Editing a nanobody against a bleomycin resistance protein

The surface this nanobody covers is a stretch of beta strands bearing nonpolar side chains, bordered by loops and an acidic bit of helix. It belongs to a bleomycin resistance protein from Pseudomonadota. Every structure and outcome here is computed, and none is measured.

Target: MPNFIQITPFIHVPDLAAALEFFGDLLGFTVPYRQPGYAYIEREGCGIRLMQSDGDQGAPPGNRRFAYYIDVRDVDALYRDLKPRLDRLPQDDVFGPVDQPYGQRELLILAPDGNLLAFGQMIRSETDQASK

Starting nanobody: QVKLQQSGGGLVQPGGSLRLSCAASESLLMILYAGWYRQAPGNQRELVATIASARRTKYADSVKGRFTISRDNAKNTVYLQMNNLEPGDTAVYYCNLELYKKGPRITEYWGQGTQVTVSS

The predicted pose of the binder on its target:
């Protein structure tokens, strides 16, 4: 039995309640655990740890120079499911789904706090596509 | 090889308006974070405005209510609308963008600068 279970990223947010609304209501995460300043959220076996930062003044917004990359089986199905709720976000904060030249079809969502979530589906090779 | 191209500066009378633009040259990218900075001769560069998402902007106290930062990712462009300009706004203005680009990287870029001159 493998000993490693998973890697769960920390996402620092300025307002935990707002982040839980975004991840819960908009993105469909559940919240198995929360306490003041911290929450563990989960969707489809993938976990994220939300940590409330001390404040907005003087701190860089979001998680600069990082994207939180979530591999999915079907990014178009995800987009279709999320679309009615994504329409509540500014259109400029959502990009894709789009095929990227490095072999991923990606949906990018910029959270209101400046954190970037990338949802990626591996584009099957020409050999795999030919076998359809 | 993303390149930023700034435009929209120039000479204007006090009380006038200018709109600065900063455009990224490539496709298949997203502007995640942007800032406008300015530097007058003999001074340190100072922050003017930032945008972290469509709903998350910040402004220096000296420009609040007169300047508006905005972003249009369909055009890969960031703007600074500058209204009610004063002589103290005279400076070279620089844009600073963080981009998600080809090769799934988040990389910071600086524009070349554009002169804004406010004179009577």
């Amino acid at each position: 039995m493998p000993n490693f279970i998973q890697i769960t990223p920390f996402i620092h947010v300025p307002d935990l309640a707002a982040a839980l609304e975004f991840f819960g209501d908009l993105l469909g995460f559940t919240v198995p655990y929360r306490q003041p300043g911290y929450a563990y959220i989960e969707r489809e076996g993938c976990g994220i740890r939300l940590m409330q930062s001390d404040g907005d003044q003087g701190a860089p917004p979001g998680n600069r120079r990082f994207a939180y990359y979530i591999d999915v089986r079907d990014v178009d199905a995800l987009y279709r499911d999320l679309k009615p709720r994504l329409d509540r976000l500014p259109q400029d904060d959502v990009f894709g789904p789009v095929d990227q030249p490095y072999g991923q079809r990606e949906l990018l969502i910029l959270a209101p706090d400046g954190n970037l979530l990338a949802f990626g589906q591996m584009i099957r090779s020409e050999t795999d596509q030919a076998s359809k | 090889q993303v390149k930023l191209q700034q435009s929209g500066g120039g000479l204007v009378q006090p009380g006038g308006s200018l709109r600065l633009s900063c455009a990224a040259s490539e496709s298949l990218l997203m502007i995640l974070y942007a800032g406008w900075y300015r530097q007058a001769p003999g001074n340190q560069r100072e922050l003017v405005a930032t945008i972290a998402s469509a709903r998350r902007t910040k402004y220096a106290d000296s420009v609040k209510g007169r300047f508006t930062i905005s972003r249009d990712n369909a055009k890969n462009t960031v703007y600074l609308q500058m209204n009610n300009l004063e002589p103290g706004d005279t400076a070279v203005y620089y844009c600073n963008l963080e981009l998600y680009k080809k090769g799934p990287r988040i990389t910071e870029y600086w524009g070349q600068g554009t002169q804004v001159t406010v004179s009577s």

Residues are numbered sequentially along each chain, without an antibody numbering scheme. Each variant is made from and compared with the baseline, the best design so far. Edits always refer to the binder.

Variant 1. The binder's Arg55, in CDR2, rests on target Pro90 and hydrogen-bonds to the backbone of target Arg88. Is binding up, down or flat after R55S? Prediction: flat. Serine loses the hydrogen bond and only grazes Pro90, which suggests that the arginine's contacts contribute little. The baseline is unchanged.

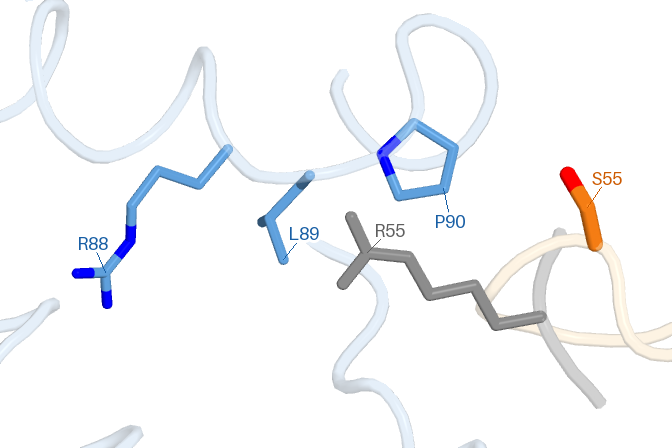
R55S beside target Arg88, Leu89 and Pro90, with the old side chain gray, the new one orange and target residues blue. Only one of the repeated predictions is pictured each time, with dashes for its possible hydrogen bonds; the text goes by what most predictions agree on, which may be fewer bonds.

Variant 2. The binder's Ala54 sits against target Pro90, its backbone hydrogen-bonded to target Asp93. Its Lys58 brushes target Asp56 and Ala59, and its Glu98 brushes target Arg64. Do A54K, K58H and E98L together improve affinity? Prediction: no, affinity drops. The complex has no reliable modelled arrangement. Lysine may crowd position 54, or removing an acid near Arg64 may hurt, but the edits cannot be judged separately. None is kept.

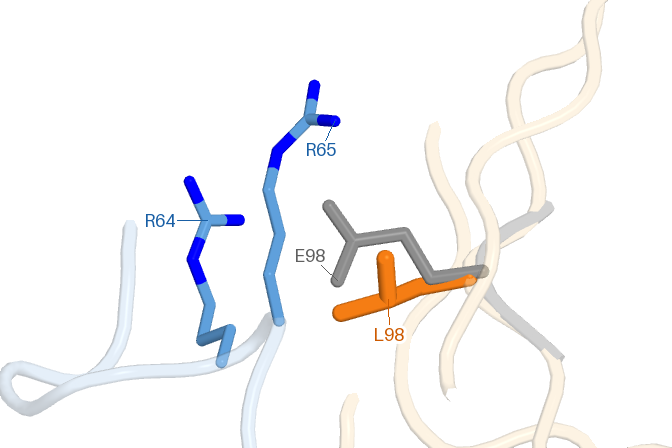
E98L near target Arg64 and Arg65.

Variant 3. The binder's Ala54, next to target Pro90 and Asp93, now changes alone. Which direction does binding move with A54H? Prediction: downward. The nanobody's placement becomes uncertain. A plausible reason is that a ring needs more room than this close approach of CDR2 allows. Alanine stays.

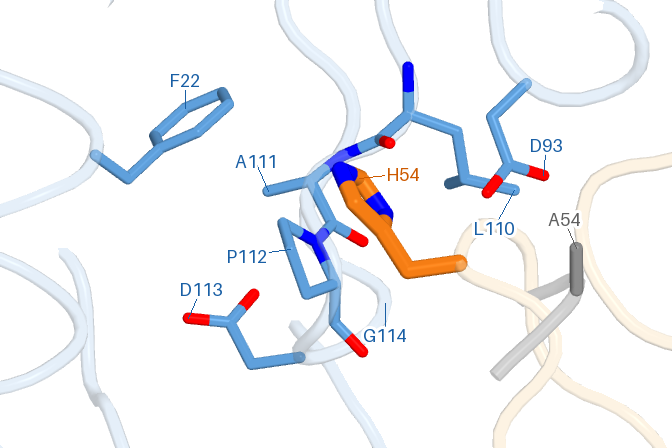
A54H overlaid on the baseline pose, with target residues including Asp93, Leu110 and Pro112.

Variant 4. In CDR1, the binder's Leu28 skims target Phe95 and Val98 through Pro101, while Leu32 packs against target Leu116. In CDR3, Ile106 lightly touches target Arg65, Ala67 and Leu116. Are L28I, L32M and I106M together positive, negative or null for affinity? Prediction: negative, most likely. No dependable binding geometry emerges. All the edits preserve nonpolar character, so shape may matter, though the contacts identify no culprit. The baseline stands.

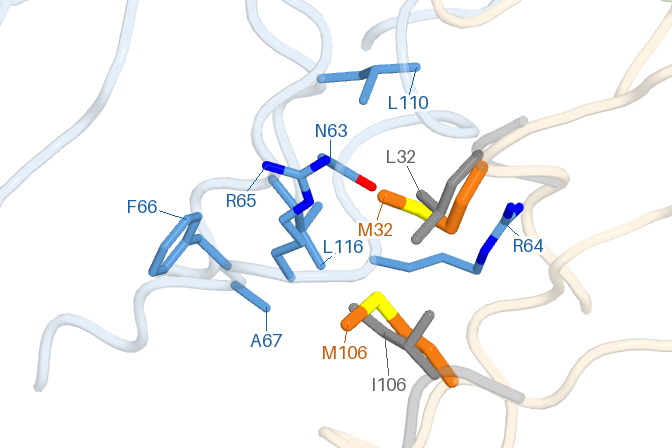
L32M and I106M near target Arg65, Ala67, Leu110 and Leu116.

Variant 5. The binder's Leu28 lies loosely by target Val98, and its Arg56 forms a salt bridge with target Asp56 and leans on Asp113. Its Tyr100 packs against target Glu106, Leu108 and Leu116 and hydrogen-bonds to Tyr102 and Glu106. Up, down or flat after L28V, R56P and Y100L? Prediction: binding goes down. The docking is unresolved. Leucine cannot replace tyrosine's hydroxyl, and proline removes a charge while constraining the backbone. Either could contribute, and all three edits are discarded.

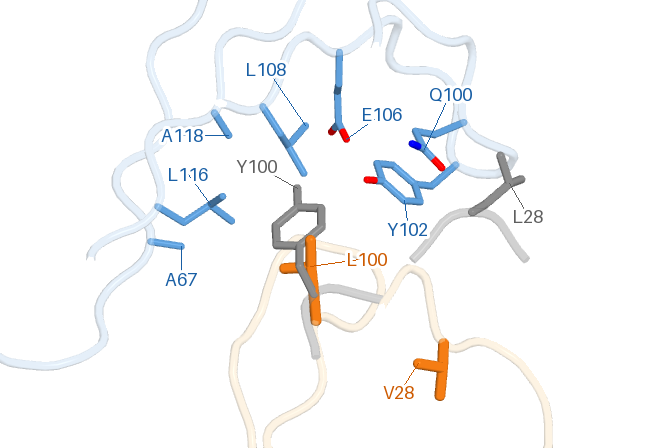
Y100L and L28V with target Gln100, Tyr102, Glu106, Leu108 and Leu116.

Variant 6. The binder's Met30, in CDR1, lies against target Asp93, Phe95 and Leu108, and its Leu32 against target Leu116. Could you tell whether M30F with L32V improves affinity? Prediction: yes, affinity improves. Phe30 retains methionine's partners and also reaches target Leu110 and Leu116. Val32 still meets Leu116, and binder Ile106 settles against target Arg64. An aromatic ring plausibly covers this nonpolar strand surface more fully, perhaps helped by its smaller neighbor, but the credit belongs to the pair. Both edits enter the baseline.

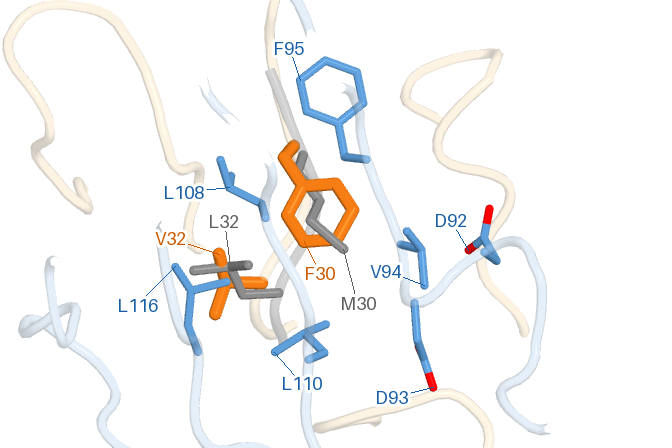
M30F and L32V with target Asp93, Phe95, Leu108, Leu110 and Leu116.

Variant 7. The binder's Thr107, in CDR3, has no lasting contact with the target. Which way does binding move with T107E? Prediction: upward. Glutamate makes no lasting contact either, so the contacts do not explain the gain. An effect on loop shape or longer-range electrostatics is conceivable. T107E is carried forward.

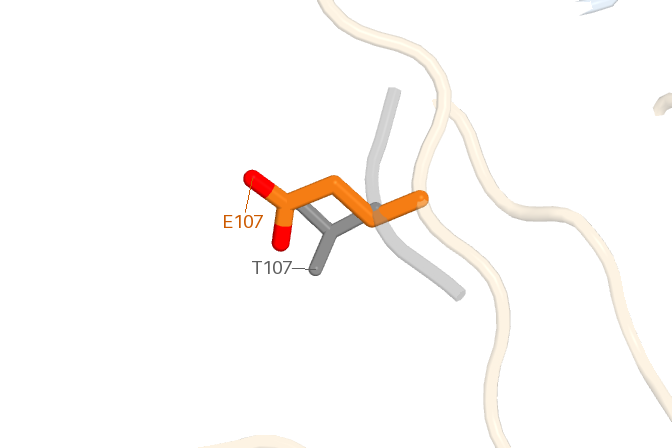
T107E, with no target residue close enough to be drawn.

Variant 8. The binder's Ala52, in CDR2, just reaches target Pro61. How would you rate A52L for affinity: positive, negative or null? Prediction: negative, most likely. Leucine packs against target Pro61, Leu110 and Gly114, but other interactions disappear. Binder Ser53 leaves Leu110, the backbone of binder Ala54 loses target Asp93, and framework Arg71 loses its salt bridge to target Asp92. The extra bulk seems to displace its neighbors, costing more than it adds. Ala52 remains.

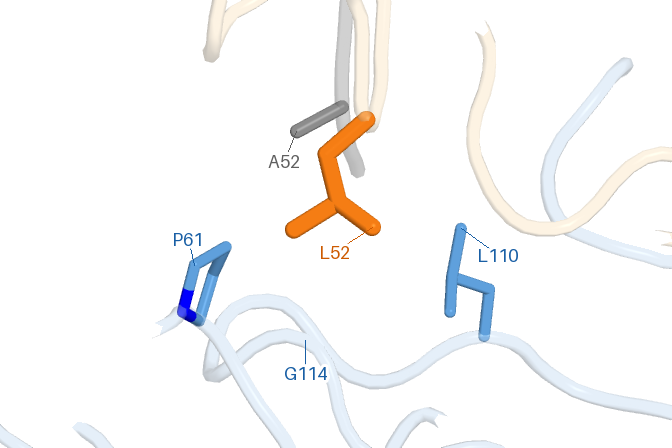
A52L against target Pro61, Leu110 and Gly114.

Variant 9. The binder's Ser53 nestles against target Leu110 and Pro112 and hydrogen-bonds to the backbone of target Ala111, Pro112 and Gly114. Binding after S53G: up, down or flat? Prediction: far down. No trustworthy pose is found. Glycine lacks the small hydroxyl that suits this loop's exposed backbone, so the edit probably removes an anchor. Serine is retained.

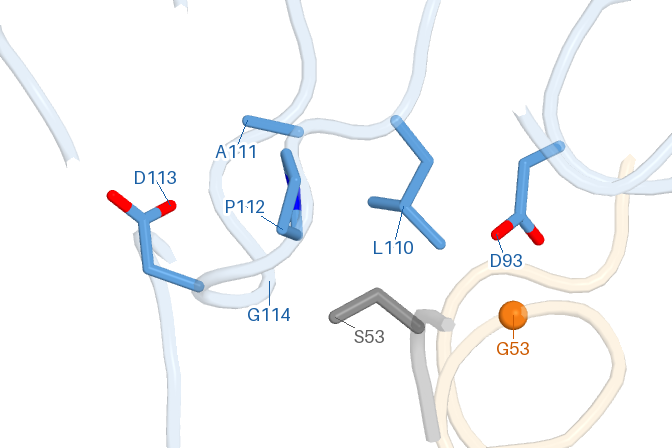
S53G beside target Leu110, Ala111, Pro112 and Gly114.

Variant 10. In CDR1, the binder's Ile31 makes glancing contact with target Leu110, and Tyr33 packs against target Pro61 and Arg64. Does affinity improve with I31V and Y33M? Prediction: no, it drops sharply. The binding mode is left uncertain. Methionine lacks the flat ring that can lie against proline and arginine, and valine trims a nonpolar side chain. Their shares of the loss are unknown, and neither is adopted.

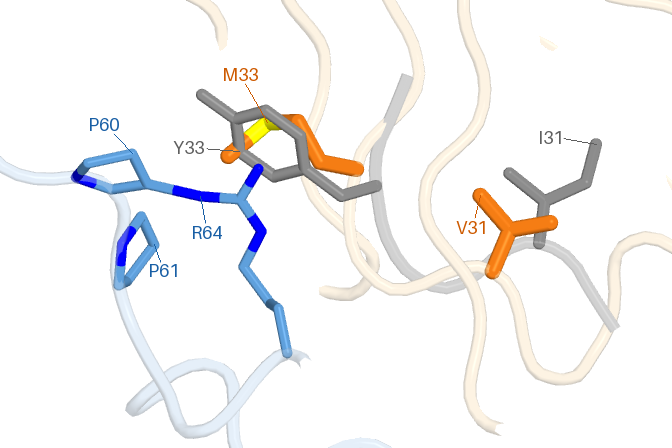
Y33M and I31V overlaid on the baseline pose, with target Pro60, Pro61 and Arg64.

Variant 11. The binder's Ser53 holds the target loop around Pro112, its Arg55 rests on target Pro90, and its Lys102 grazes target Tyr102. In which direction do S53G, R55T and K102S move binding? Prediction: downward. Gly53 only brushes target Asp93 and Leu110, without serine's hydrogen bonds. Thr55 and Ser102 touch Pro90 and Tyr102 lightly, and binder Arg71 loses its salt bridge to target Asp92. Given variant 9, S53G is the likeliest cause, although the contacts do not explain why the decline is milder here. The baseline holds.

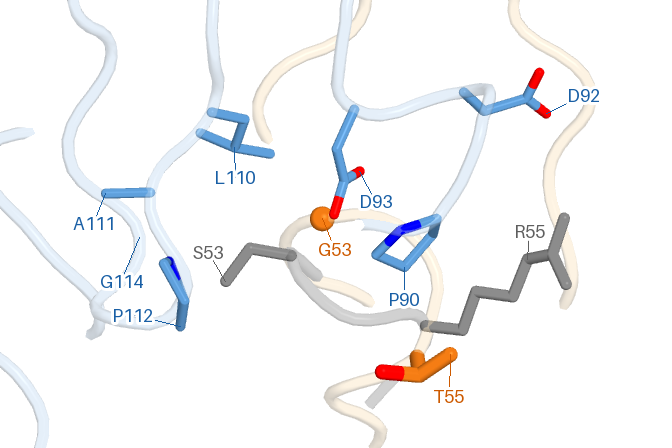
S53G and R55T near target Pro90, Asp93, Leu110 and Pro112.

Variant 12. The binder's Tyr33, lying against target Pro61 and Arg64, is now edited alone. Is Y33I positive, negative or null for affinity? Prediction: strongly negative, most likely. The nanobody finds no convincing position. Together with variant 10, this suggests that nonpolar character is insufficient and that tyrosine's ring, reach or hydroxyl matters. Tyr33 stays.

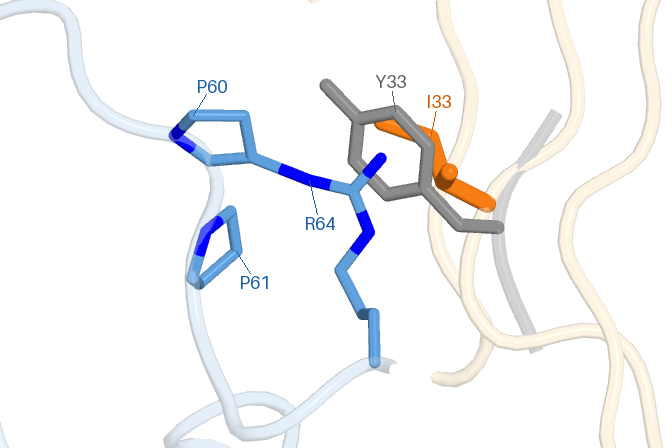
Y33I overlaid on the baseline pose, with target Pro60, Pro61 and Arg64.

Variant 13. In the current baseline, the binder's Ala54 engages target Asp93 through a backbone hydrogen bond. Up, down or flat for binding after A54G? Prediction: steeply down. The modelled complex becomes unreliable. Glycine can make the same backbone bond, so the contacts offer no explanation. It may loosen CDR2 in this particular sequence. The edit is set aside.

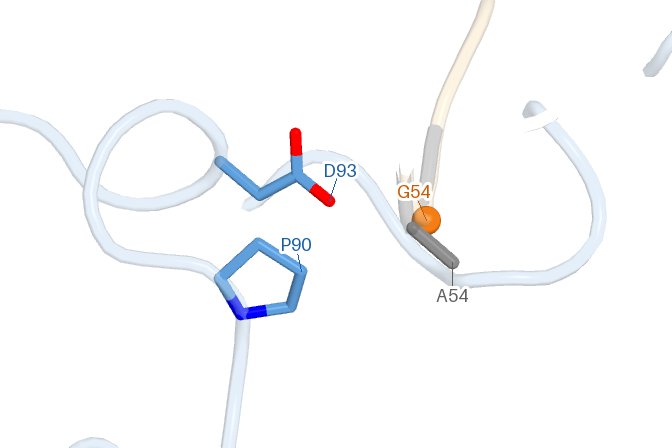
A54G near target Pro90 and Asp93.

Variant 14. The binder's Ile31 has only a faint contact with target Leu110. Can you say whether I31L improves affinity? Prediction: no, affinity falls a long way. There is no credible pose to inspect, and so light a contact hardly accounts for the loss. Isoleucine's particular shape may support CDR1 between Phe30 and Tyr33, which would also fit variant 10. Ile31 is kept.

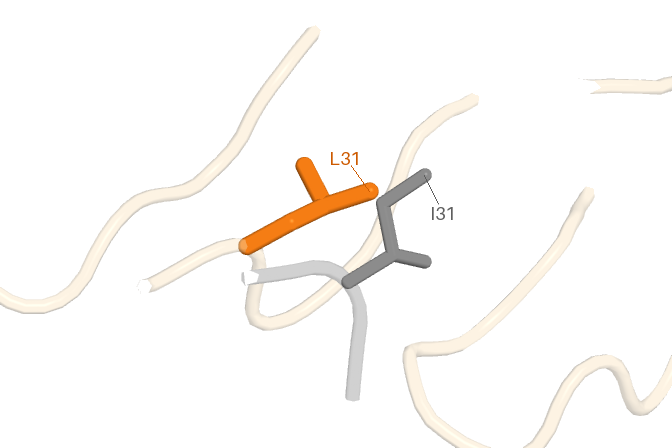
I31L, with no target residue near enough to be drawn.

Variant 15. The binder's Ala54 bonds through its backbone to target Asp93, its Arg55 rests on target Pro90, and its Pro104, in CDR3, shares a backbone hydrogen bond with target Ala67. Where does binding move with A54G, R55S and P104A? Prediction: upward. Gly54 and Ala104 preserve the backbone bonds, Ser55 skims Pro90 and Asp93, and binder Tyr100 gains packing against target Ala118. Removing proline may let CDR3 seat more closely. Yet A54G alone fares far worse, R55S is neutral in the starting design, and P104A is never isolated, so the gain belongs to the combination. All three edits are carried forward.

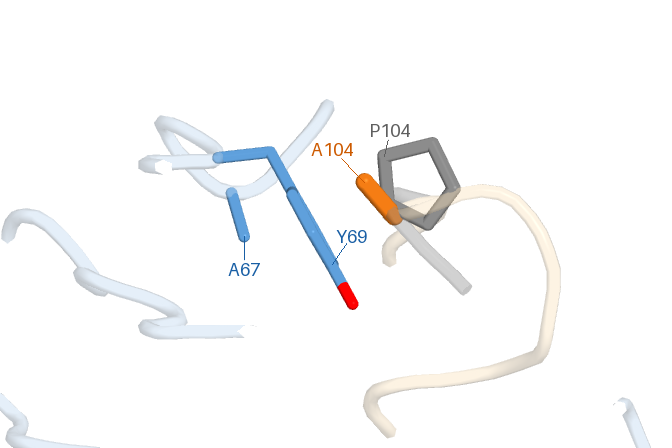
P104A beside target Ala67 and Tyr69.

Variant 15 is the best design overall, carrying M30F, L32V, A54G, R55S, P104A and T107E. Its interface is modelled with confidence, and its predicted binding is far better than that of the starting nanobody.

Final nanobody: QVKLQQSGGGLVQPGGSLRLSCAASESLLFIVYAGWYRQAPGNQRELVATIASGSRTKYADSVKGRFTISRDNAKNTVYLQMNNLEPGDTAVYYCNLELYKKGARIEEYWGQGTQVTVSS

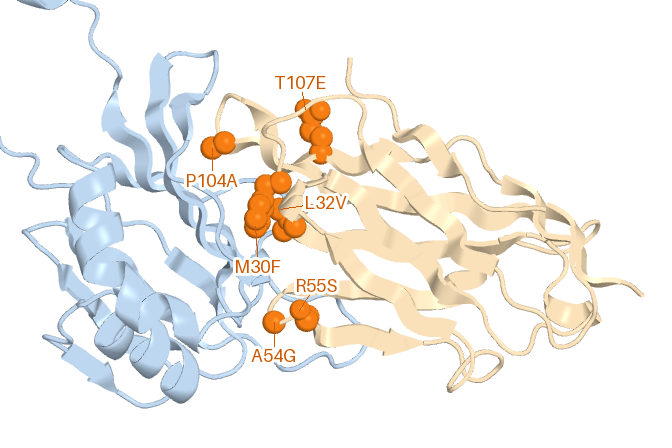
The whole final complex, with the target pale blue, the binder pale orange and side chains that differ from the start shown as orange spheres.

What does this target want from a binder? The predictions favor aromatic cover for its nonpolar strands. Binder Phe30, introduced with Val32, spans target Phe95, Leu108, Leu110 and Leu116, while binder Tyr100 packs alongside and hydrogen-bonds to target Glu106. At the target's loops, they favor a small hydroxyl at binder position 53 for the backbone around Pro112, and tyrosine at 33 against Pro60 and Arg64.

The final model also pairs opposite charges, binder Arg71 with target Asp92 and Asp93, and binder Glu98 with target Arg64. Binder positions 104 and 106 make backbone hydrogen bonds with target Ala67 and Arg65. None of these interactions is tested by a single edit. Ile31 and Glu107 are favored despite having little or no target contact.

The predictions argue against bulk at binder positions 52 and 54, removing the hydroxyl at 53, and aliphatic replacements for Tyr33. They favor glycine at 54 only in the company of Ser55 and Ala104, so that edit should not be borrowed on its own.